Side-chain changes in an antibody Fv modelled against a MarR family regulator

A tyrosine in a loop of the target meets all three heavy-chain CDRs of the starting antibody. The target is a MarR family EPS-associated transcriptional regulator from Pseudomonadota, and the sequence may cover only one domain. Every structure and outcome here is computed, and none is measured.

Target: MPSDEIQLHVLRAIESNPGLTQRQLAQVLGVSLGKAHYCINALIDKGLVKMGNFSHNQKKMDYAYLLTPQGIKSKTALTTHFLQRKMAEYEALRLELERTTAVPQGHISAQQTAGTRIDEGASLSPAHQ

Starting Fv: VH: QVQLKESGPGLVAPSQSLSITCTVSGFSLTDYDANWVRQPPGKGLEWLGMIYWDGDTSYNSALKSRLSISKDNSKSQVFLKMNSLHTDDTARYYCARELNKVIDYWGQGTTLTVSS VL: DIQMTQSPASLSASVGETVTITCRASGNIDDDLAWYQQKQGKSPQLLVYYADSLADGVPSRFSGSGSGTQYSLKINSLQPEDFGSYYCQHNDGTSSTFGGGTKLEIK

Predicted structure:
Amino acid sequence: MPSDEIQLHVLRAIESNPGLTQRQLAQVLGVSLGKAHYCINALIDKGLVKMGNFSHNQKKMDYAYLLTPQGIKSKTALTTHFLQRKMAEYEALRLELERTTAVPQGHISAQQTAGTRIDEGASLSPAHQ
Amino acid sequence: QVQLKESGPGLVAPSQSLSITCTVSGFSLTDYDANWVRQPPGKGLEWLGMIYWDGDTSYNSALKSRLSISKDNSKSQVFLKMNSLHTDDTARYYCARELNKVIDYWGQGTTLTVSS
Amino acid sequence: DIQMTQSPASLSASVGETVTITCRASGNIDDDLAWYQQKQGKSPQLLVYYADSLADGVPSRFSGSGSGTQYSLKINSLQPEDFGSYYCQHNDGTSSTFGGGTKLEIK
């Protein structure tokens, strides 16, 4: 089974481009055609993706794919899970930054003060604005 | 999971017709294509034809006039019919699953002998 | 239709040797080529697809390579279970063509 991140990228790509071919998917994801095939096959097996309509008046060069209702639900669940992971990573970085800025707190305040003082007297009586 | 199993008559007289059934499990015939391939005793593999997920068909051009492939999605069955049999049609007949030009799973095959 | 010429038709080798089997297509097939192993009395099994992608469960001593009209299957460090017949196959989405096969025998 592909990773949750790869599954989400595949499901998202198919949703955004109904009828996306396997070669197009490989290009969008930056993976080999064999990897794209593996991912599509795994998602079909789970009932998340199905074959799109295909005209036999054209050569059978590549199949096109669509999300099933289950695939749409799975994409939403993966999006939520991925968002939760990213928020946790953001919070960890935010806390790290707070410790760093707490130690040099006075230096940061001086920089902010320097950037704001200029315009009070000059900008004040423009008729409108 | 994925399994394909061929079932046929075993022995048939020349000029008669062949009917072979492939019963599949572990996947849906609405999601995958199916192929028929044969192998004469001691010889190589010869592709006969296929049926697509949507029910369209394609055949080996040399054999097309004698072949018919059909399926029943609800019974998970693929059918091969071949008319006007002759001794050169003696072979092991396989069905095999395909997705996007890749044939990945094969049945065990069933032997057809064409003899008086 | 594309013709597939597979060579050699038979090959003798010892356990532990490395062998290479080749297929030549009569025209460019854009890596739409697979390799199958068939042990005596058994069904063919997929080894490689899209020229160089290894099928699930196939040992890494197998590898496919090539492009355009020339393709190869390489088997490193032959094991006793590798002896049997090998076939290349081109599939253009509407028809398939198999190579003539290579029988790999113990020396």

Numbering is sequential along each chain, and antibody residues are labelled heavy-chain or light-chain. The tyrosine is target Y63, in a loop that also carries K60. Elsewhere in the site, one helix presents L33, G34, H37, N41 and I44, and another presents Q22 and R23. Each design is made from, and compared with, the best so far, called the incumbent.

The first design combines heavy-chain V102A in CDR-H3 with light-chain Y50L in CDR-L2. The valine rests against target H37, while the tyrosine hydrogen-bonds to target Q22 and covers L33, G34 and H37. According to the prediction, these changes make the Fv far worse at holding the target. No reliable pose emerges. Both side chains shrink, which may leave the histidine poorly covered.

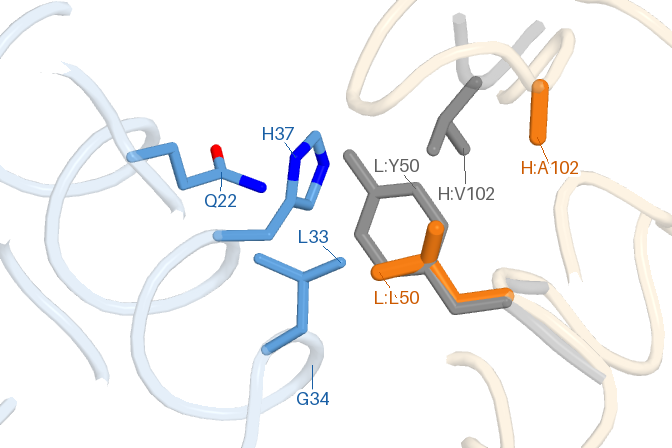
Heavy-chain V102A and light-chain Y50L are overlaid near target Q22, L33 and H37, with old side chains gray, new ones orange and target residues blue. These views use one predicted model apiece and draw its polar contacts as dashes; the description keeps to bonds found in a majority of the models.

The next design pairs light-chain Y49L, at a framework tyrosine lying against target H37, with light-chain S53I, at a CDR-L2 serine that grazes G34. Predicted affinity falls far below the incumbent's, and the complex cannot be placed with confidence. Leucine may be a poor substitute for a flat ring against histidine, or isoleucine may crowd the helix.

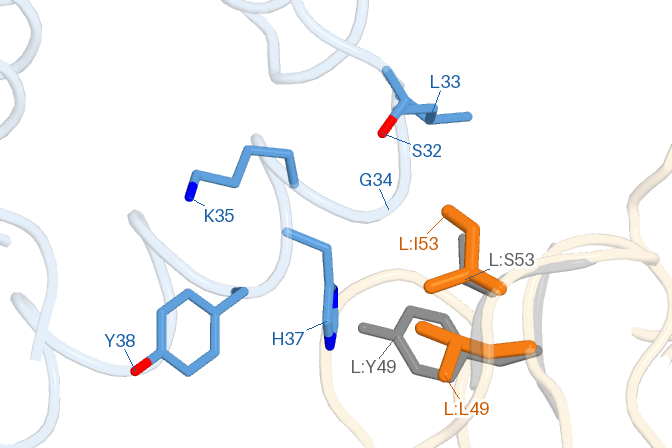
Light-chain Y49L and S53I are overlaid near target G34, H37 and Y38.

Heavy-chain D33N alters a CDR-H1 aspartate that touches and hydrogen-bonds to target Y63. With it comes heavy-chain N100I in CDR-H3, where asparagine hydrogen-bonds to target Q22 and also meets Y63. The modelled Fv holds the target more firmly and becomes the incumbent. The new asparagine keeps the bond to Y63, and the isoleucine lies against Q22, Y63 and now Y65. A nonpolar group plausibly suits these tyrosine rings, and removing a charge may ease burial, but neither change is tested alone.

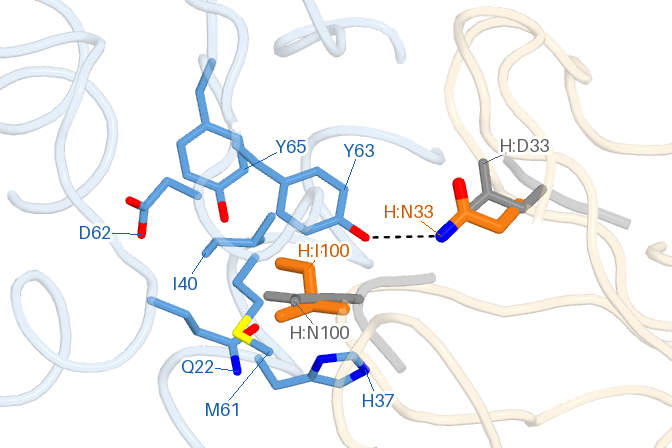
Heavy-chain D33N and N100I are shown with target Q22, Y63 and Y65.

Heavy-chain Y32K replaces a CDR-H1 tyrosine that hydrogen-bonds to target N41 and leans on I44, while heavy-chain I100L reshapes the side chain facing Q22, Y63 and Y65. The prediction makes this design about as good at holding the target, and the incumbent stays. Leucine keeps the same neighbours. Lysine retains the N41 bond and forms a salt bridge with target D45, perhaps offsetting the lost packing on I44.

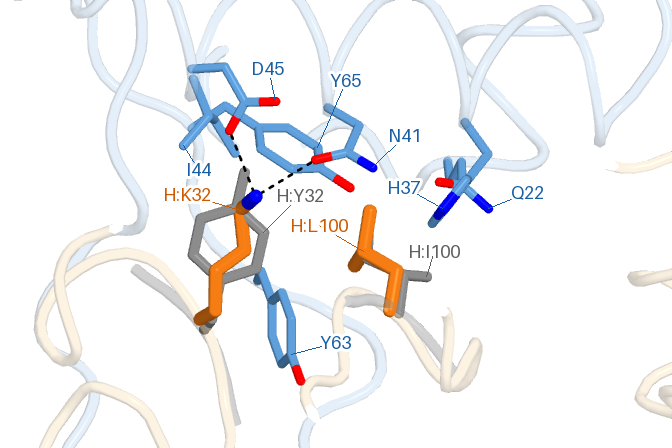
Heavy-chain Y32K and I100L are shown with target N41, D45, Y63 and Y65.

Heavy-chain I100V shortens that same isoleucine beside target Y63 and Y65, and light-chain S53R lengthens the serine at the edge of G34. Computed affinity is greatly diminished, with no dependable pose. Valine may underfill the space by the tyrosines. Alternatively, light-chain position 53 may lack room, since both larger residues tried there accompany steep losses.

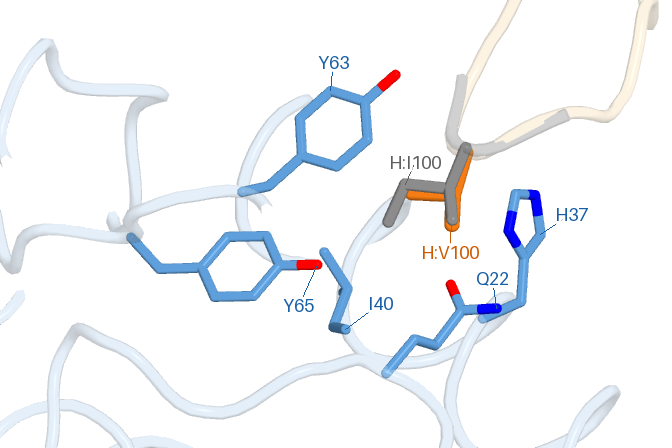
Heavy-chain I100V is overlaid near target Q22, Y63 and Y65.

Heavy-chain D54K reverses a CDR-H2 charge that, in the incumbent, pairs with target K60. Light-chain Y50I replaces the tyrosine that bonds to target Q22 and contacts L33 and H37. With these changes, the Fv is predicted to grip more firmly, and both are carried forward. The lysine only brushes target N53, while the isoleucine keeps L33 and H37 and releases Q22. The contacts do not explain the gain. They do suggest that light-chain position 50 needs no ring, so the earlier loss with leucine may reflect its different shape or the accompanying heavy-chain V102A.

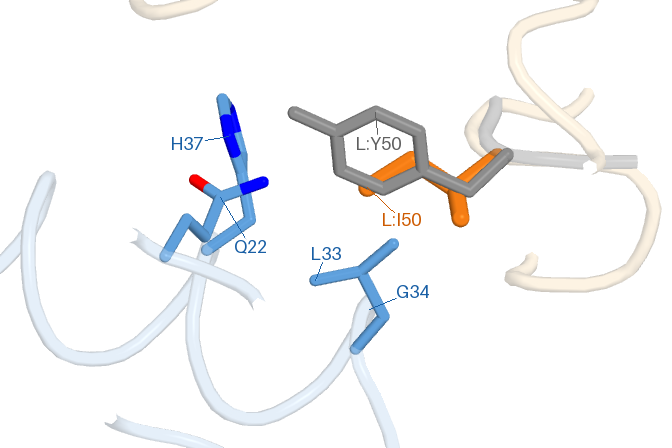
Light-chain Y50I is shown with target Q22, L33, G34 and H37.

Heavy-chain Y32L revisits the tyrosine at target N41 and I44, alongside light-chain D56S at a CDR-L2 aspartate in marginal contact with Y38. According to the prediction, the Fv is much worse at holding the target, and its placement is uncertain. Unlike tyrosine or lysine, leucine cannot hydrogen-bond to N41, a possible cause, although the serine may contribute.

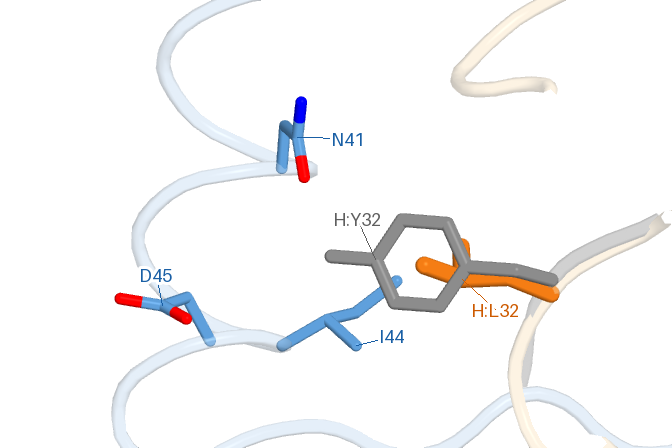
Heavy-chain Y32L is overlaid near target N41, I44 and D45.

Heavy-chain Y52E and W53L alter adjacent aromatics in CDR-H2, the first skimming target K60 and the second resting on M51. Predicted affinity is diminished relative to the incumbent. Glutamate meets target M61 without pairing with K60, and leucine contacts M51 and Y63. Heavy-chain I100 gains contact with M51, while heavy-chain D31 loses K50. The smaller side chains may support this region less well, but the contacts offer no clear explanation.

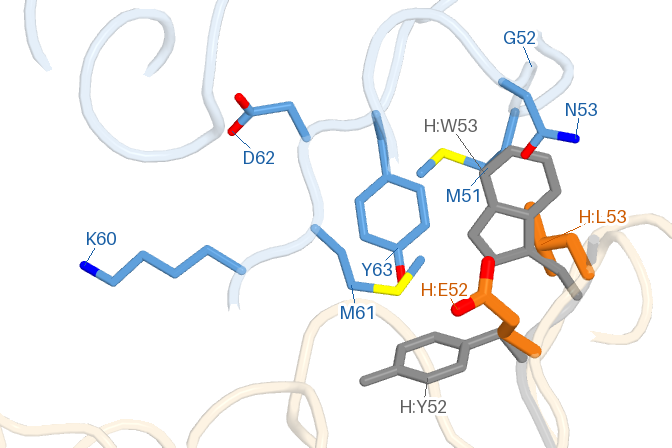
Heavy-chain Y52E and W53L are shown with target M51, K60, M61 and Y63.

Heavy-chain N33E changes a residue now only lightly touching target Y63, and light-chain G93I changes a CDR-L3 glycine with no lasting target contact. The modelled Fv holds the target far less firmly and finds no trustworthy pose. Glutamate may be too long for a spot that accepts aspartate and asparagine, or the light-chain loop may need glycine's flexibility.

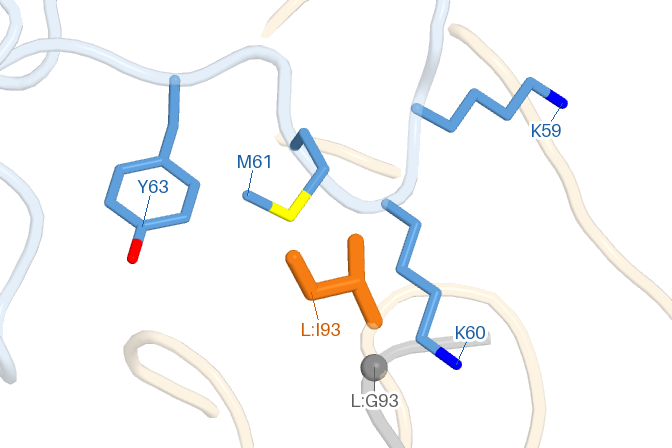
Light-chain G93I is shown near target K60, M61 and Y63.

Heavy-chain W53Q replaces the tryptophan on target M51, and heavy-chain L99Y enlarges a CDR-H3 leucine set among H37, N41 and I44. The prediction makes this design far worse at holding the target. The Fv adopts a different pose, in which glutamine has no stable partner and tyrosine merely grazes target Y38. The ring may not fit the leucine's niche, and a polar amide probably covers methionine poorly.

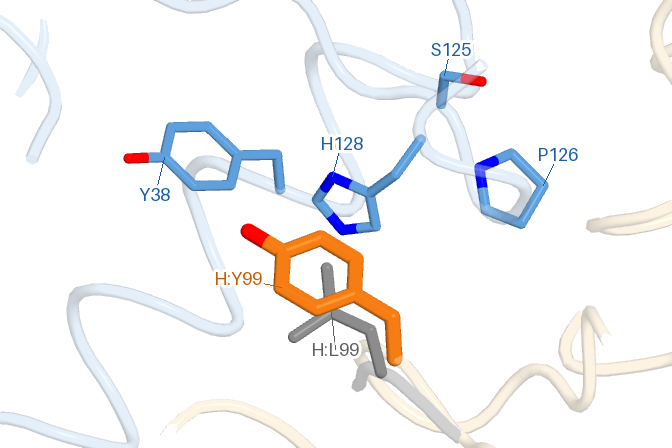
Heavy-chain L99Y is shown with target Y38, P126 and H128.

Heavy-chain I100L returns, at an isoleucine now contacting target Q22, I40, Y63 and Y65. Its partner is heavy-chain D104N, at a CDR-H3 aspartate hydrogen-bonded to target N41. Computed affinity drops sharply. Leucine keeps all these neighbours, but asparagine hardly reaches N41. Heavy-chain R97 gains bonds to target N41 and D45, and heavy-chain Y32 to D45, while target R23 parts from both light-chain D32, its salt-bridge partner, and the like-charged heavy-chain K101. Because leucine appeared tolerable earlier, the lost aspartate is the likelier cause.

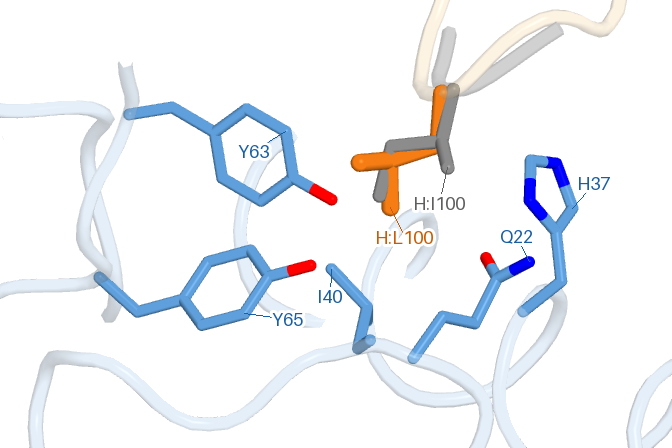
Heavy-chain I100L is shown with target Q22, I40, Y63 and Y65.

Heavy-chain Y52L and R97Y alter residues in faint contact with target K60 and N41, respectively. With them, the Fv is expected to hold the target much less firmly, and no convincing pose results. Such slight contacts do not account for the loss; either residue may help shape the antibody's own loops.

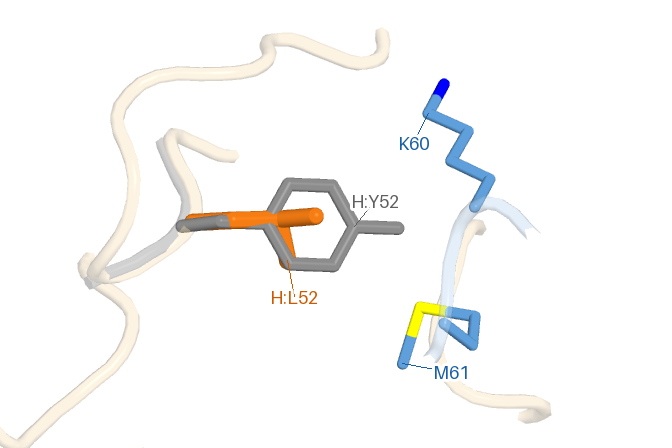
Heavy-chain Y52L is overlaid near target K60 and M61.

Light-chain D32E extends a CDR-L1 aspartate salt-bridged to target R23, and light-chain Y49R replaces the ring against G34 and H37. According to the prediction, the Fv becomes far worse at holding the target, with its pose unresolved. Glutamate preserves the charge, so suspicion falls more on removing the tyrosine, which also accompanied a large loss when leucine took its place.

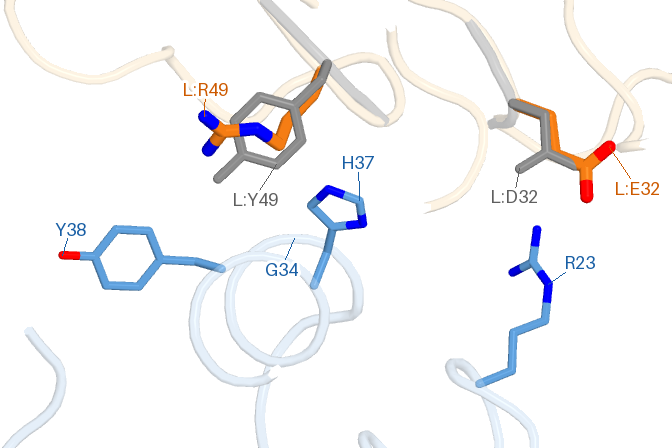
Light-chain D32E and Y49R are overlaid near target R23, G34 and H37.

Heavy-chain G26V changes a CDR-H1 glycine just within reach of target D45, and heavy-chain Y32N shortens the tyrosine at N41 and I44. Predicted affinity is far below the incumbent's, without a well-defined complex. Asparagine may be too short to reach N41 as tyrosine and lysine do, or valine may strain the loop.

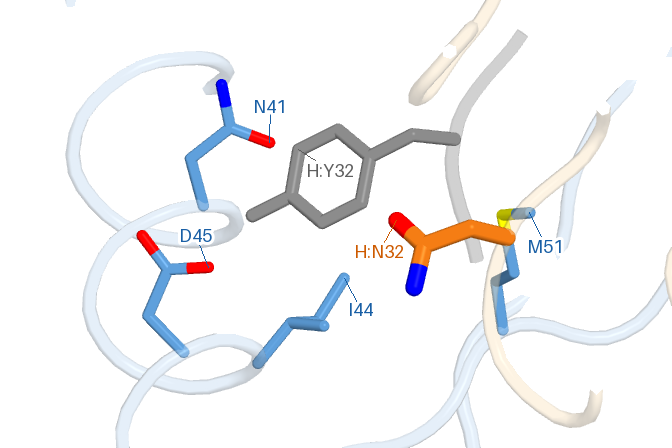
Heavy-chain Y32N is shown with target N41, I44 and D45.

Heavy-chain W53Y exchanges the ring on target M51, and heavy-chain S58D alters a CDR-H2 serine with no consistent target contact. The modelled Fv holds the target more firmly and replaces the incumbent. Tyrosine lies against target M51, G52 and Y63 and hydrogen-bonds to the G52 backbone, while aspartate forms a salt bridge with K60. Heavy-chain K54 now bonds to the backbone of target N57, K59 and D62. Heavy-chain I100 loses target I40, and R23 separates from light-chain D32 and heavy-chain K101. A closer polar fit to the target loop probably outweighs the lost contacts, though the credit cannot be divided.

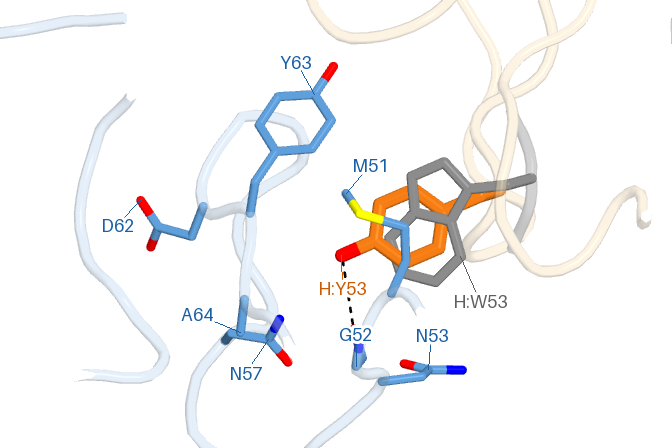
Heavy-chain W53Y is shown with target M51, G52 and Y63.

This last design is the best overall, with a confidently modelled interface and predicted binding far better than at the start. It carries heavy-chain D33N, W53Y, D54K, S58D and N100I, and light-chain Y50I.

Final Fv: VH: QVQLKESGPGLVAPSQSLSITCTVSGFSLTDYNANWVRQPPGKGLEWLGMIYYKGDTDYNSALKSRLSISKDNSKSQVFLKMNSLHTDDTARYYCARELIKVIDYWGQGTTLTVSS VL: DIQMTQSPASLSASVGETVTITCRASGNIDDDLAWYQQKQGKSPQLLVYIADSLADGVPSRFSGSGSGTQYSLKINSLQPEDFGSYYCQHNDGTSSTFGGGTKLEIK

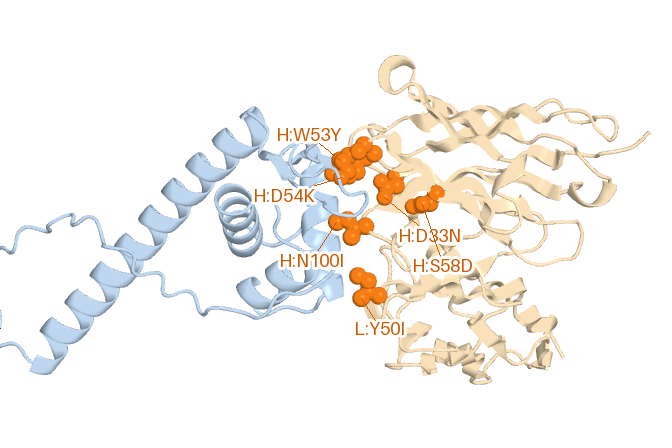
The final complex has the target in pale blue, the Fv in pale orange and side chains differing from the start as orange spheres.

For this target, the predictions favor nonpolar cover around H37, supplied by heavy-chain L99 and V102 and light-chain Y49 and I50. Target N41 is best served by heavy-chain D104 and a long hydrogen-bonding side chain, tyrosine or lysine, at heavy-chain position 32. Around target Y63 and Y65, they favor isoleucine or possibly leucine at heavy-chain position 100, with asparagine at 33. The stretch from target M51 through the K60 loop suits heavy-chain Y53 for packing and a backbone bond, K54 for further backbone bonds, and D58 to pair with the target's lysine.

Since all changes come in pairs, the cautions are inferences. The predictions disfavor shrinking the cover on target H37, removing the ring at light-chain 49 or heavy-chain 52, enlarging light-chain S53 or heavy-chain L99, shortening heavy-chain Y32, neutralizing heavy-chain D104, and replacing loop glycines with branched residues.